# One Mutation at a Time: A Nanobody Against a DUF2281 Domain-Containing Protein

The target is a DUF2281 domain-containing protein from Chloroflexota, and the binder is a nanobody.

Target sequence: MAVAQPSVMFYEILDFLASLPTPEQIIAFKPSETLDQRLYYLLDQNQHDALTDEERSELDEFLRMNHFMNMLKIRMREKLAAS

Starting nanobody sequence: EVQLVESGGGLVQAGDSLRLSCTASGRTFGILTMAWFRQAPGKEREFVSVISRVDGSTDYADSVRGRFSISADSAKNTVYLQMNSLKPEDTAVYYCAVSNDFLLEVARSPAAADHWGQGTQVTVSS

Co-folded model of the target and the binder:
Amino acid sequence: MAVAQPSVMFYEILDFLASLPTPEQIIAFKPSETLDQRLYYLLDQNQHDALTDEERSELDEFLRMNHFMNMLKIRMREKLAAS
Amino acid sequence: EVQLVESGGGLVQAGDSLRLSCTASGRTFGILTMAWFRQAPGKEREFVSVISRVDGSTDYADSVRGRFSISADSAKNTVYLQMNSLKPEDTAVYYCAVSNDFLLEVARSPAAADHWGQGTQVTVSS
Repeated sequence: MAVAQPSVMFYEILDFLASLPTPEQIIAFKPSETLDQRLYYLLDQNQHDALTDEERSELDEFLRMNHFMNMLKIRMREKLAAS
Repeated sequence: EVQLVESGGGLVQAGDSLRLSCTASGRTFGILTMAWFRQAPGKEREFVSVISRVDGSTDYADSVRGRFSISADSAKNTVYLQMNSLKPEDTAVYYCAVSNDFLLEVARSPAAADHWGQGTQVTVSS
């Protein structure tokens, strides 16, 4: 019955989208500085083959969430260009 | 804020080699891919090459595959583009770009770039 705990990044993105941002705001979205620093740490550990299993799961979720936002940004740029 | 500093452009003869570099500084924490694009006079900016910071994988535009080589120095947040067997058709302003997407297929799109350098001119005379 365990439900996987979503990452801090998931909740940042959820809260951001719930604020009903404009296309321009979506394109400009950046994770908090704290999350960026955490990602940098995880990437450094990955390059040194030093990730724990929990940290590997965290990195994978970061990568998926970043990709989700990038796909959204691309759609927003296309939408603005078609206007 | 991210700052991209490009260097290595210049005027060369056809058949020559040239090495471009691009160093990222500032809030580089979310950079997952680094790429080179180029824009010739009267043309749209086009993809040249990309490298992933996650796994080191690379991709190239067909027009440069086999002649250009992208590499990175993760410790310096620097990406290099080694350009061999240069042709007049390679004349362009070369731009460094960065993205927070790890997928090369996405990062090769100009629309995915989060930050751009100011560009460095490469001119290849016949």

Every structure and every outcome below was computed from models of the interface; none was measured in an experiment.

## Trial 1: P110A

The P110A variant was scored against the running best, at this point the starting design, and its predicted binding was judged equivalent. The running best stayed as it was. P110 sits in CDR3, the longest of the nanobody's three binding loops. Alanine removes proline's ring and frees the backbone a little. Neither version was placed against the target with any confidence, so the contacts cannot say why the swap made no difference.

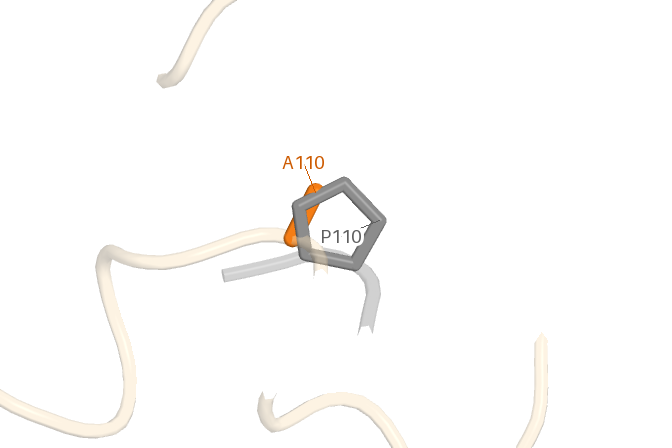
Close-up of P110A, with the old side chain in gray and the new one in orange; no target residue is close enough to be drawn in blue. Throughout, dashed lines are the polar contacts of just the one model drawn; the discussion ignores those that don't recur across predictions.

## Trial 2: V54L

The V54L variant's predicted affinity for the target was maintained, and the running best did not change. Residue 54 lies in CDR2. Leucine is one carbon larger than valine and just as nonpolar, so this was a mild mutation. The model gave no dependable position for either side chain, which leaves the result without a structural explanation.

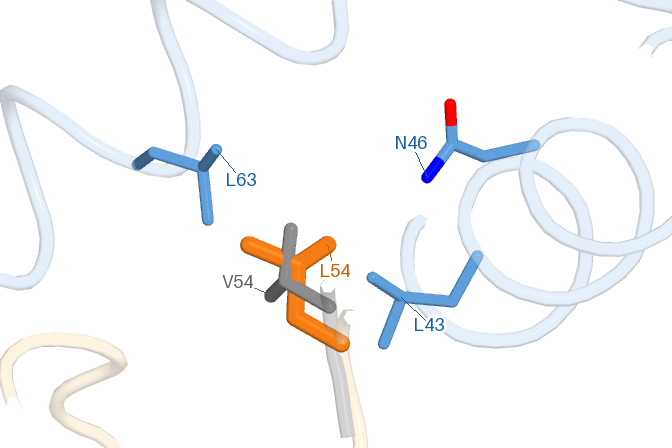
Close-up of V54L beside the target's L43, N46 and L63.

## Trial 3: V106I + D114G

In this model, V106I + D114G appeared to leave the binder no better or worse at binding the target, and neither mutation was carried forward. Both positions are in CDR3. V106I adds one carbon to a nonpolar side chain, while D114G removes an acidic side chain altogether. With no reliable placement before or after, the contacts explain nothing here. Because the two were tested together, opposing small effects could also have cancelled out.

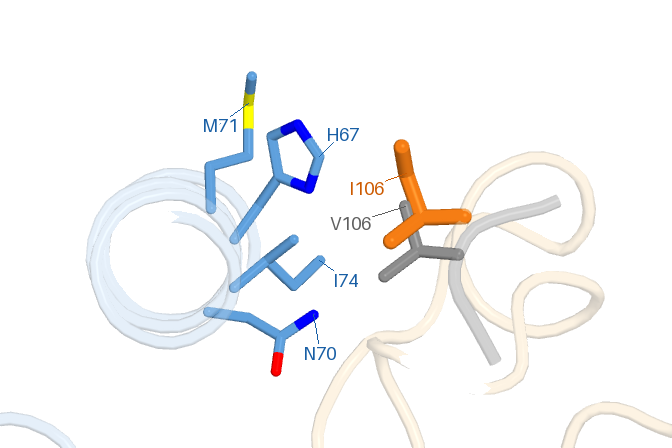
Close-up of V106I beside the target's H67, N70, M71 and I74.

## Trial 4: F29K

F29K — predicted call: better. The variant became the running best, so K29 was carried forward. Residue 29 is in CDR1. The original phenylalanine had no trustworthy placement, whereas K29 was modelled against the target's D36, Q37 and Y40. A likely reason is charge: lysine is positive and D36 is negative, so the two should attract, and Q37 adds another polar neighbor. The old contacts are unknown, so this before-and-after comparison remains tentative.

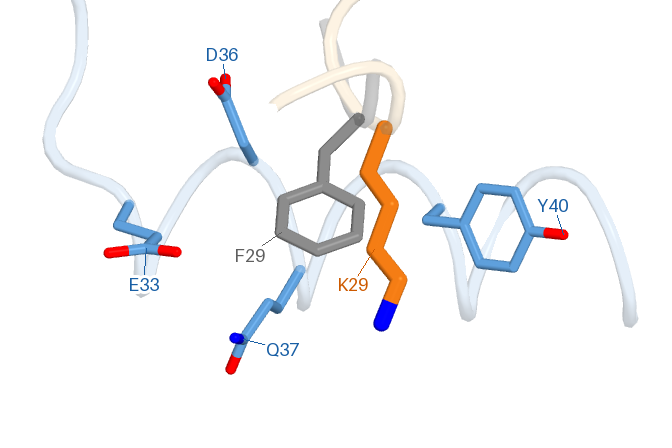
Close-up of F29K beside the target's E33, D36, Q37 and Y40.

## Trial 5: G30S

The G30S variant was scored against the running best, and its predicted binding was judged worse. G30 was kept. This CDR1 glycine, next door to K29, made only a slight contact with the target's D36. Serine touched D36 and L39, but just as lightly. Meanwhile two binder neighbors lost ground: R27 no longer packed against the target's E33, nor L32 against its L39. The small polar side chain probably brought too little to make up for those losses.

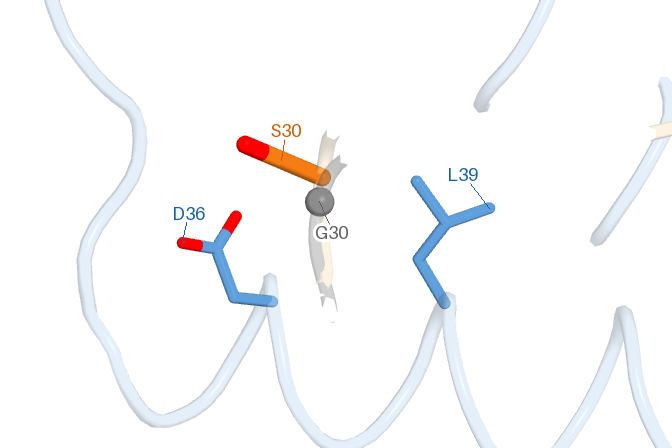
Close-up of G30S beside the target's D36 and L39.

## Trial 6: L32G + L103F

The L32G + L103F variant's predicted affinity for the target decreased sharply, and the running best was retained. In that design, L32 of CDR1 packed against the target's L39, and L103 of CDR3 packed against its H67. Neither replacement was placed with confidence. Glycine has no side chain with which to cover a leucine, so losing L32 is a plausible part of the problem. The pair alone cannot show how much each mutation contributed.

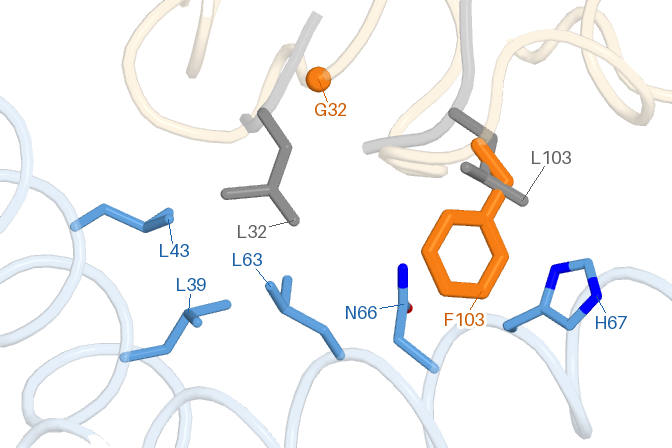
Close-up of L32G and L103F beside the target's L39, L43, L63, N66 and H67.

## Trial 7: D101E + A111L

In this model, D101E + A111L appeared to leave the binder far better at binding the target. Both mutations were carried forward. They sit in CDR3. D101 already hydrogen-bonded to the target's H67 and N70, and E101, one carbon longer with the same negative charge, kept those contacts. At 111, the backbone hydrogen bond to the target's R77 also stayed, while the new leucine side chain packed against I74, R77 and E78.

Other binder residues gained contacts too: V106 packed against the target's M71, the backbone of A113 hydrogen-bonded to R77, and D114 formed a salt bridge with K73. The added nonpolar surface at 111 is a reasonable explanation, but this trial did not separate the two mutations.

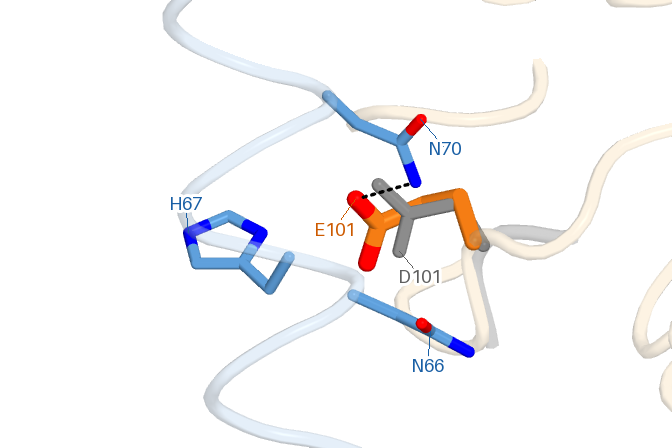
Close-up of D101E beside the target's N66, H67 and N70.

## Trial 8: L111A

L111A — predicted call: worse. L111 stayed in the running best. This mutation undid half of the previous pair while leaving E101 in place. A111 kept its backbone hydrogen bond to the target's R77 but lost the side-chain packing against I74, R77 and E78. The backbone hydrogen bond from A113 to R77 disappeared as well. The result suggests that leucine's larger nonpolar side chain helps at 111. It does not show what D101E contributed.

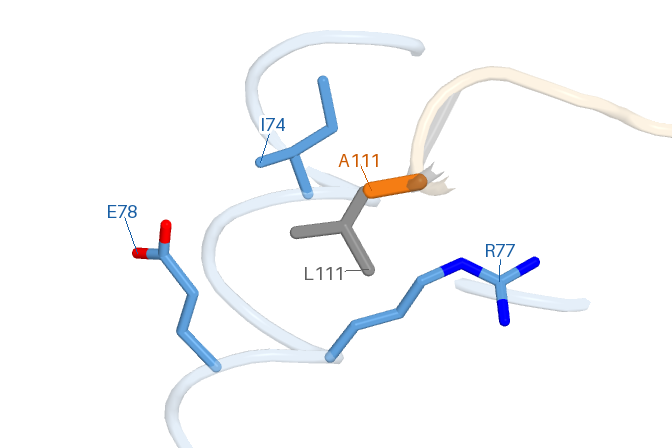
Close-up of L111A beside the target's I74, R77 and E78.

## Trial 9: F102P

The F102P variant was scored against the running best, and its predicted binding was judged better. It became the new running best, carrying P102 forward. In CDR3, F102 had packed against the target's L63. P102 kept that contact and added one with H67. Proline is smaller than phenylalanine but still nonpolar, so a compact side chain may simply suit this spot better than a bulky ring.

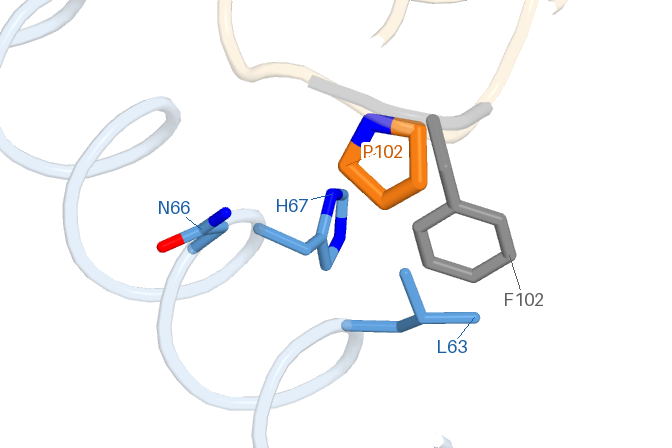
Close-up of F102P beside the target's L63, N66 and H67.

## Trial 10: L103F

The L103F variant's predicted affinity for the target was maintained, and L103 was kept. This was one of the two mutations from Trial 6, now tested alone and on a later design. Both leucine and phenylalanine packed against the target's H67. Both are large and nonpolar, which probably lets either cover the histidine.

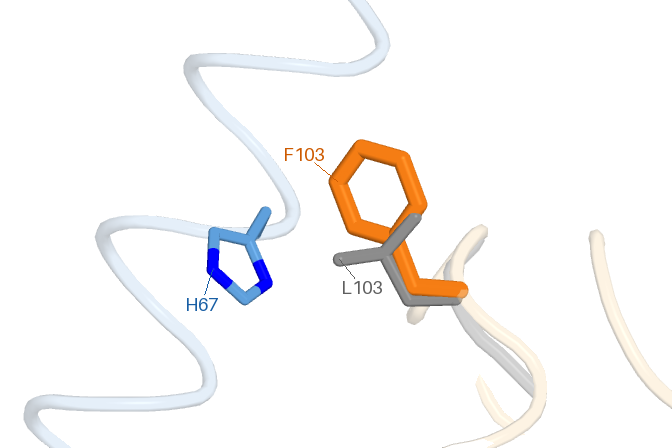
Close-up of L103F beside the target's H67.

## Trial 11: K29F + P102F

In this model, K29F + P102F appeared to leave the binder far worse at binding the target, so K29 and P102 remained. The mutations returned both positions to their starting residues. F29 still packed against the target's D36, Q37 and Y40, but without lysine's positive charge. F102 held on to L63 and lost H67. Either change could have hurt, and this trial does not divide the blame.

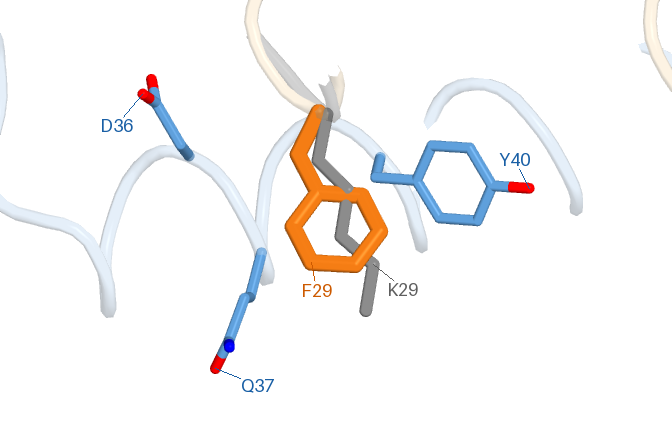
Close-up of K29F beside the target's D36, Q37 and Y40.

## Trial 12: K29F

K29F — predicted call: worse. K29 was kept. Tested by itself, phenylalanine again touched the same three target residues, D36, Q37 and Y40. Contact alone therefore does not account for the drop; the missing positive charge beside the acidic D36 may. There were also shifts elsewhere: the binder's L32 gained packing against the target's N66, while the backbone of N100 lost its hydrogen bond to that same residue.

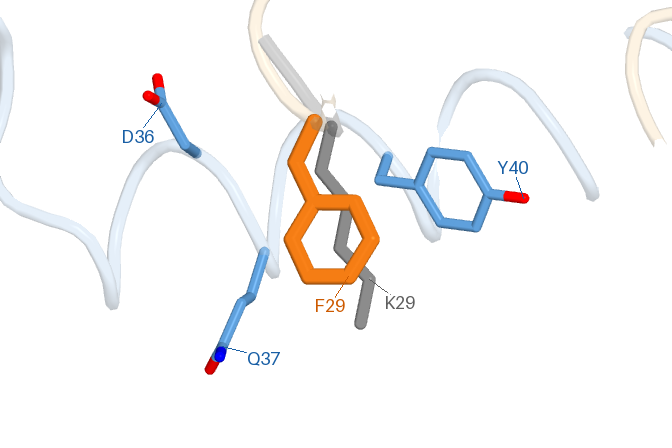
Close-up of K29F, tested alone, beside the target's D36, Q37 and Y40.

## Trial 13: L103I

The L103I variant was scored against the running best, and its predicted binding was judged far worse. L103 was retained. Leucine and isoleucine have the same number of atoms and are similarly nonpolar, yet I103 had no dependable placement where L103 had packed against the target's H67. Isoleucine branches closer to the backbone, so side-chain shape, rather than greasiness alone, may matter here.

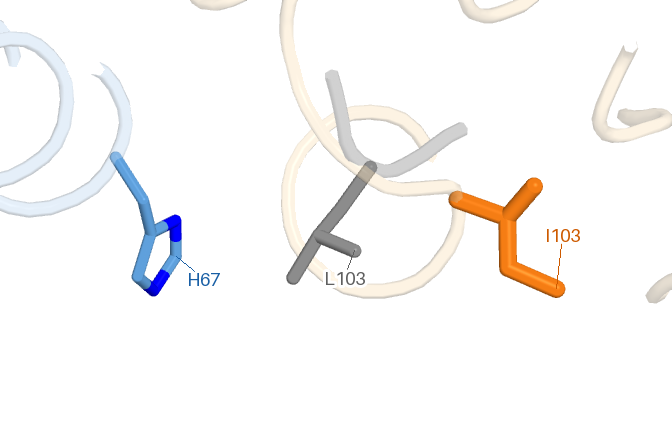
Close-up of L103I beside the target's H67.

## Trial 14: A112E

The A112E variant's predicted affinity for the target decreased sharply, and A112 was kept. This small CDR3 residue had made only light contact with the target's N70, I74 and R77. E112 packed against I74, while the neighboring L111 lost its own packing on I74 and E78. N100 also lost its backbone hydrogen bond to the target's N66.

Some contacts were gained: the side chain of R27 hydrogen-bonded to the target's backbone at S32, and L32 packed against L63 and N66. They evidently did not compensate. A likely reason is that a larger, charged side chain displaced a nonpolar one from I74.

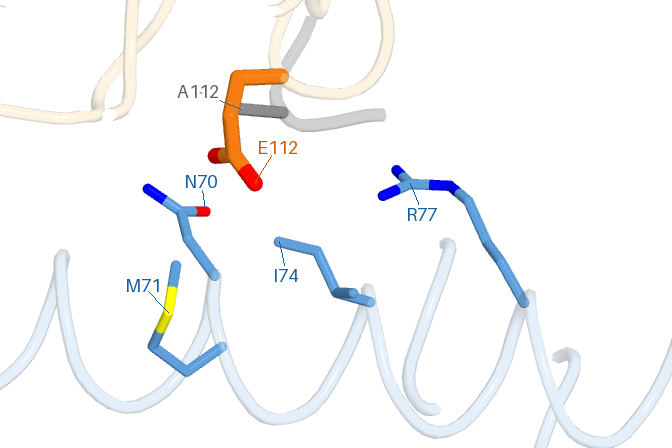
Close-up of A112E beside the target's N70, M71, I74 and R77.

## Trial 15: E101Q

In this model, E101Q appeared to leave the binder far worse at binding the target, and E101 stayed. In the running best, E101 hydrogen-bonded to the target's H67 and packed against H67 and N70. Q101 could not be placed reliably. Glutamine is nearly the same size as glutamate but carries no charge, so the negative charge itself may be important at this CDR3 position.

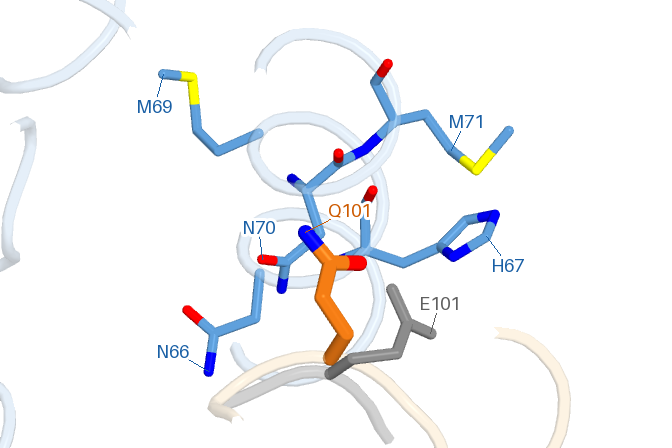
Close-up of E101Q, with the variant laid onto the earlier design's pose, beside the target's N66, H67, M69, N70 and M71.

## Trial 16: V54Y

V54Y — predicted call: worse. V54 was kept. By this stage the CDR2 valine had a clear role: it packed against the target's L43 and L63, and its backbone hydrogen-bonded to N46. Y54 kept both leucines and added L59, but the backbone hydrogen bond was gone. The much larger side chain may have gained surface at the cost of that bond.

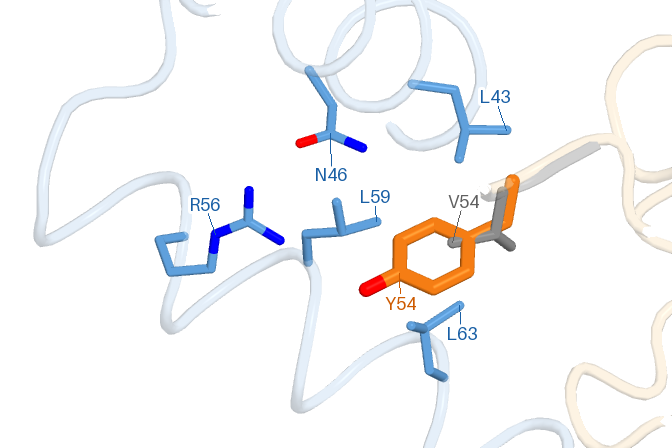
Close-up of V54Y beside the target's L43, N46, R56, L59 and L63.

## Trial 17: S99E

The S99E variant was scored against the running best, and its predicted binding was judged worse. S99 was kept. This CDR3 serine had only brushed the target's N70, and E99 made no lasting contact at all. Next to it, N100 lost its backbone hydrogen bond to N66 and its hydrogen bond to N70. Gains by L32, against L63 and N66, and by D114, in a salt bridge with R77, did not offset this. The larger, charged side chain may have disturbed its neighbor.

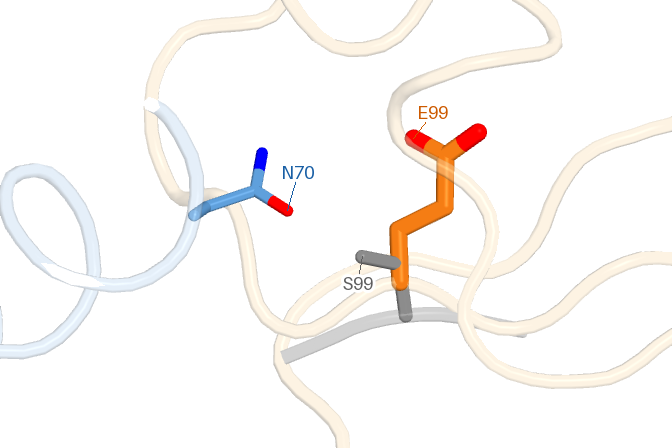
Close-up of S99E beside the target's N70.

## Trial 18: L32F

The L32F variant's predicted affinity for the target decreased sharply, so L32 was kept. In CDR1, L32 packed against the target's L39 and L43. F32 kept both and added L63. P102 also gained packing against N66, and D114 gained a salt bridge with R77. The one listed loss was the backbone hydrogen bond from N100 to N66. The bulkier ring may fit less well, but the contacts do not fully explain so large a drop.

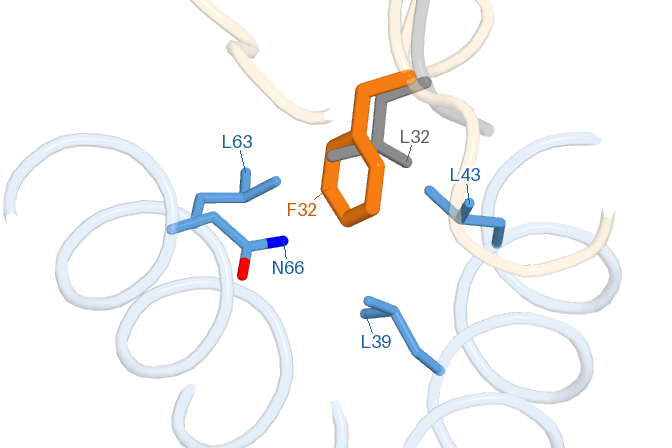
Close-up of L32F beside the target's L39, L43, L63 and N66.

## The overall best design

The overall best was the design reached in Trial 9, which combines F29K, D101E, A111L and F102P. It was predicted to bind far better than the starting design, and its modelled interface was confident.

Final nanobody sequence: EVQLVESGGGLVQAGDSLRLSCTASGRTKGILTMAWFRQAPGKEREFVSVISRVDGSTDYADSVRGRFSISADSAKNTVYLQMNSLKPEDTAVYYCAVSNEPLLEVARSPLAADHWGQGTQVTVSS

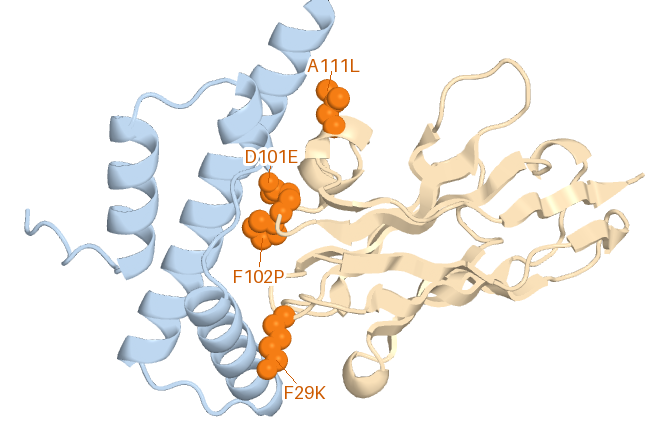
The whole final complex, with the target in pale blue, the binder in pale orange and the side chains that differ from the start as orange spheres.

## What this target wants from a binder

The predictions favor a binder that matches charge at the edges of the interface and places well-shaped nonpolar side chains between them.

In CDR1, they favor a positive residue at 29, near the target's D36; phenylalanine touched the same residues and still ranked lower. R27 supports this area with modelled salt bridges to E33 and D36. Glycine suits position 30 better than serine. At 32, leucine covers L39 and L43, and phenylalanine was much worse despite touching more.

In CDR2, valine at 54 combines packing on L43 and L63 with a backbone hydrogen bond to N46. Tyrosine lost that bond. Leucine looked neutral, but only in the starting design, where its placement was uncertain.

In CDR3, position 101 favors a negative charge facing H67 and N70. Glutamate clearly outranked glutamine, though its advantage over aspartate was never isolated. Position 102 favors compact proline over phenylalanine. Position 103 accepts leucine or phenylalanine against H67, but not isoleucine. Position 111 favors leucine, which packs on I74, R77 and E78. Positions 99 and 112 are best left small, since glutamate ranked lower at both.

N100 deserves protection too. Its backbone hydrogen bond to N66 was lost in several lower-ranked variants, although that is an association, not proof of cause. The broader lesson is that more contacts did not reliably mean a better prediction: avoid added bulk or misplaced charge that disturbs neighbors already doing useful work.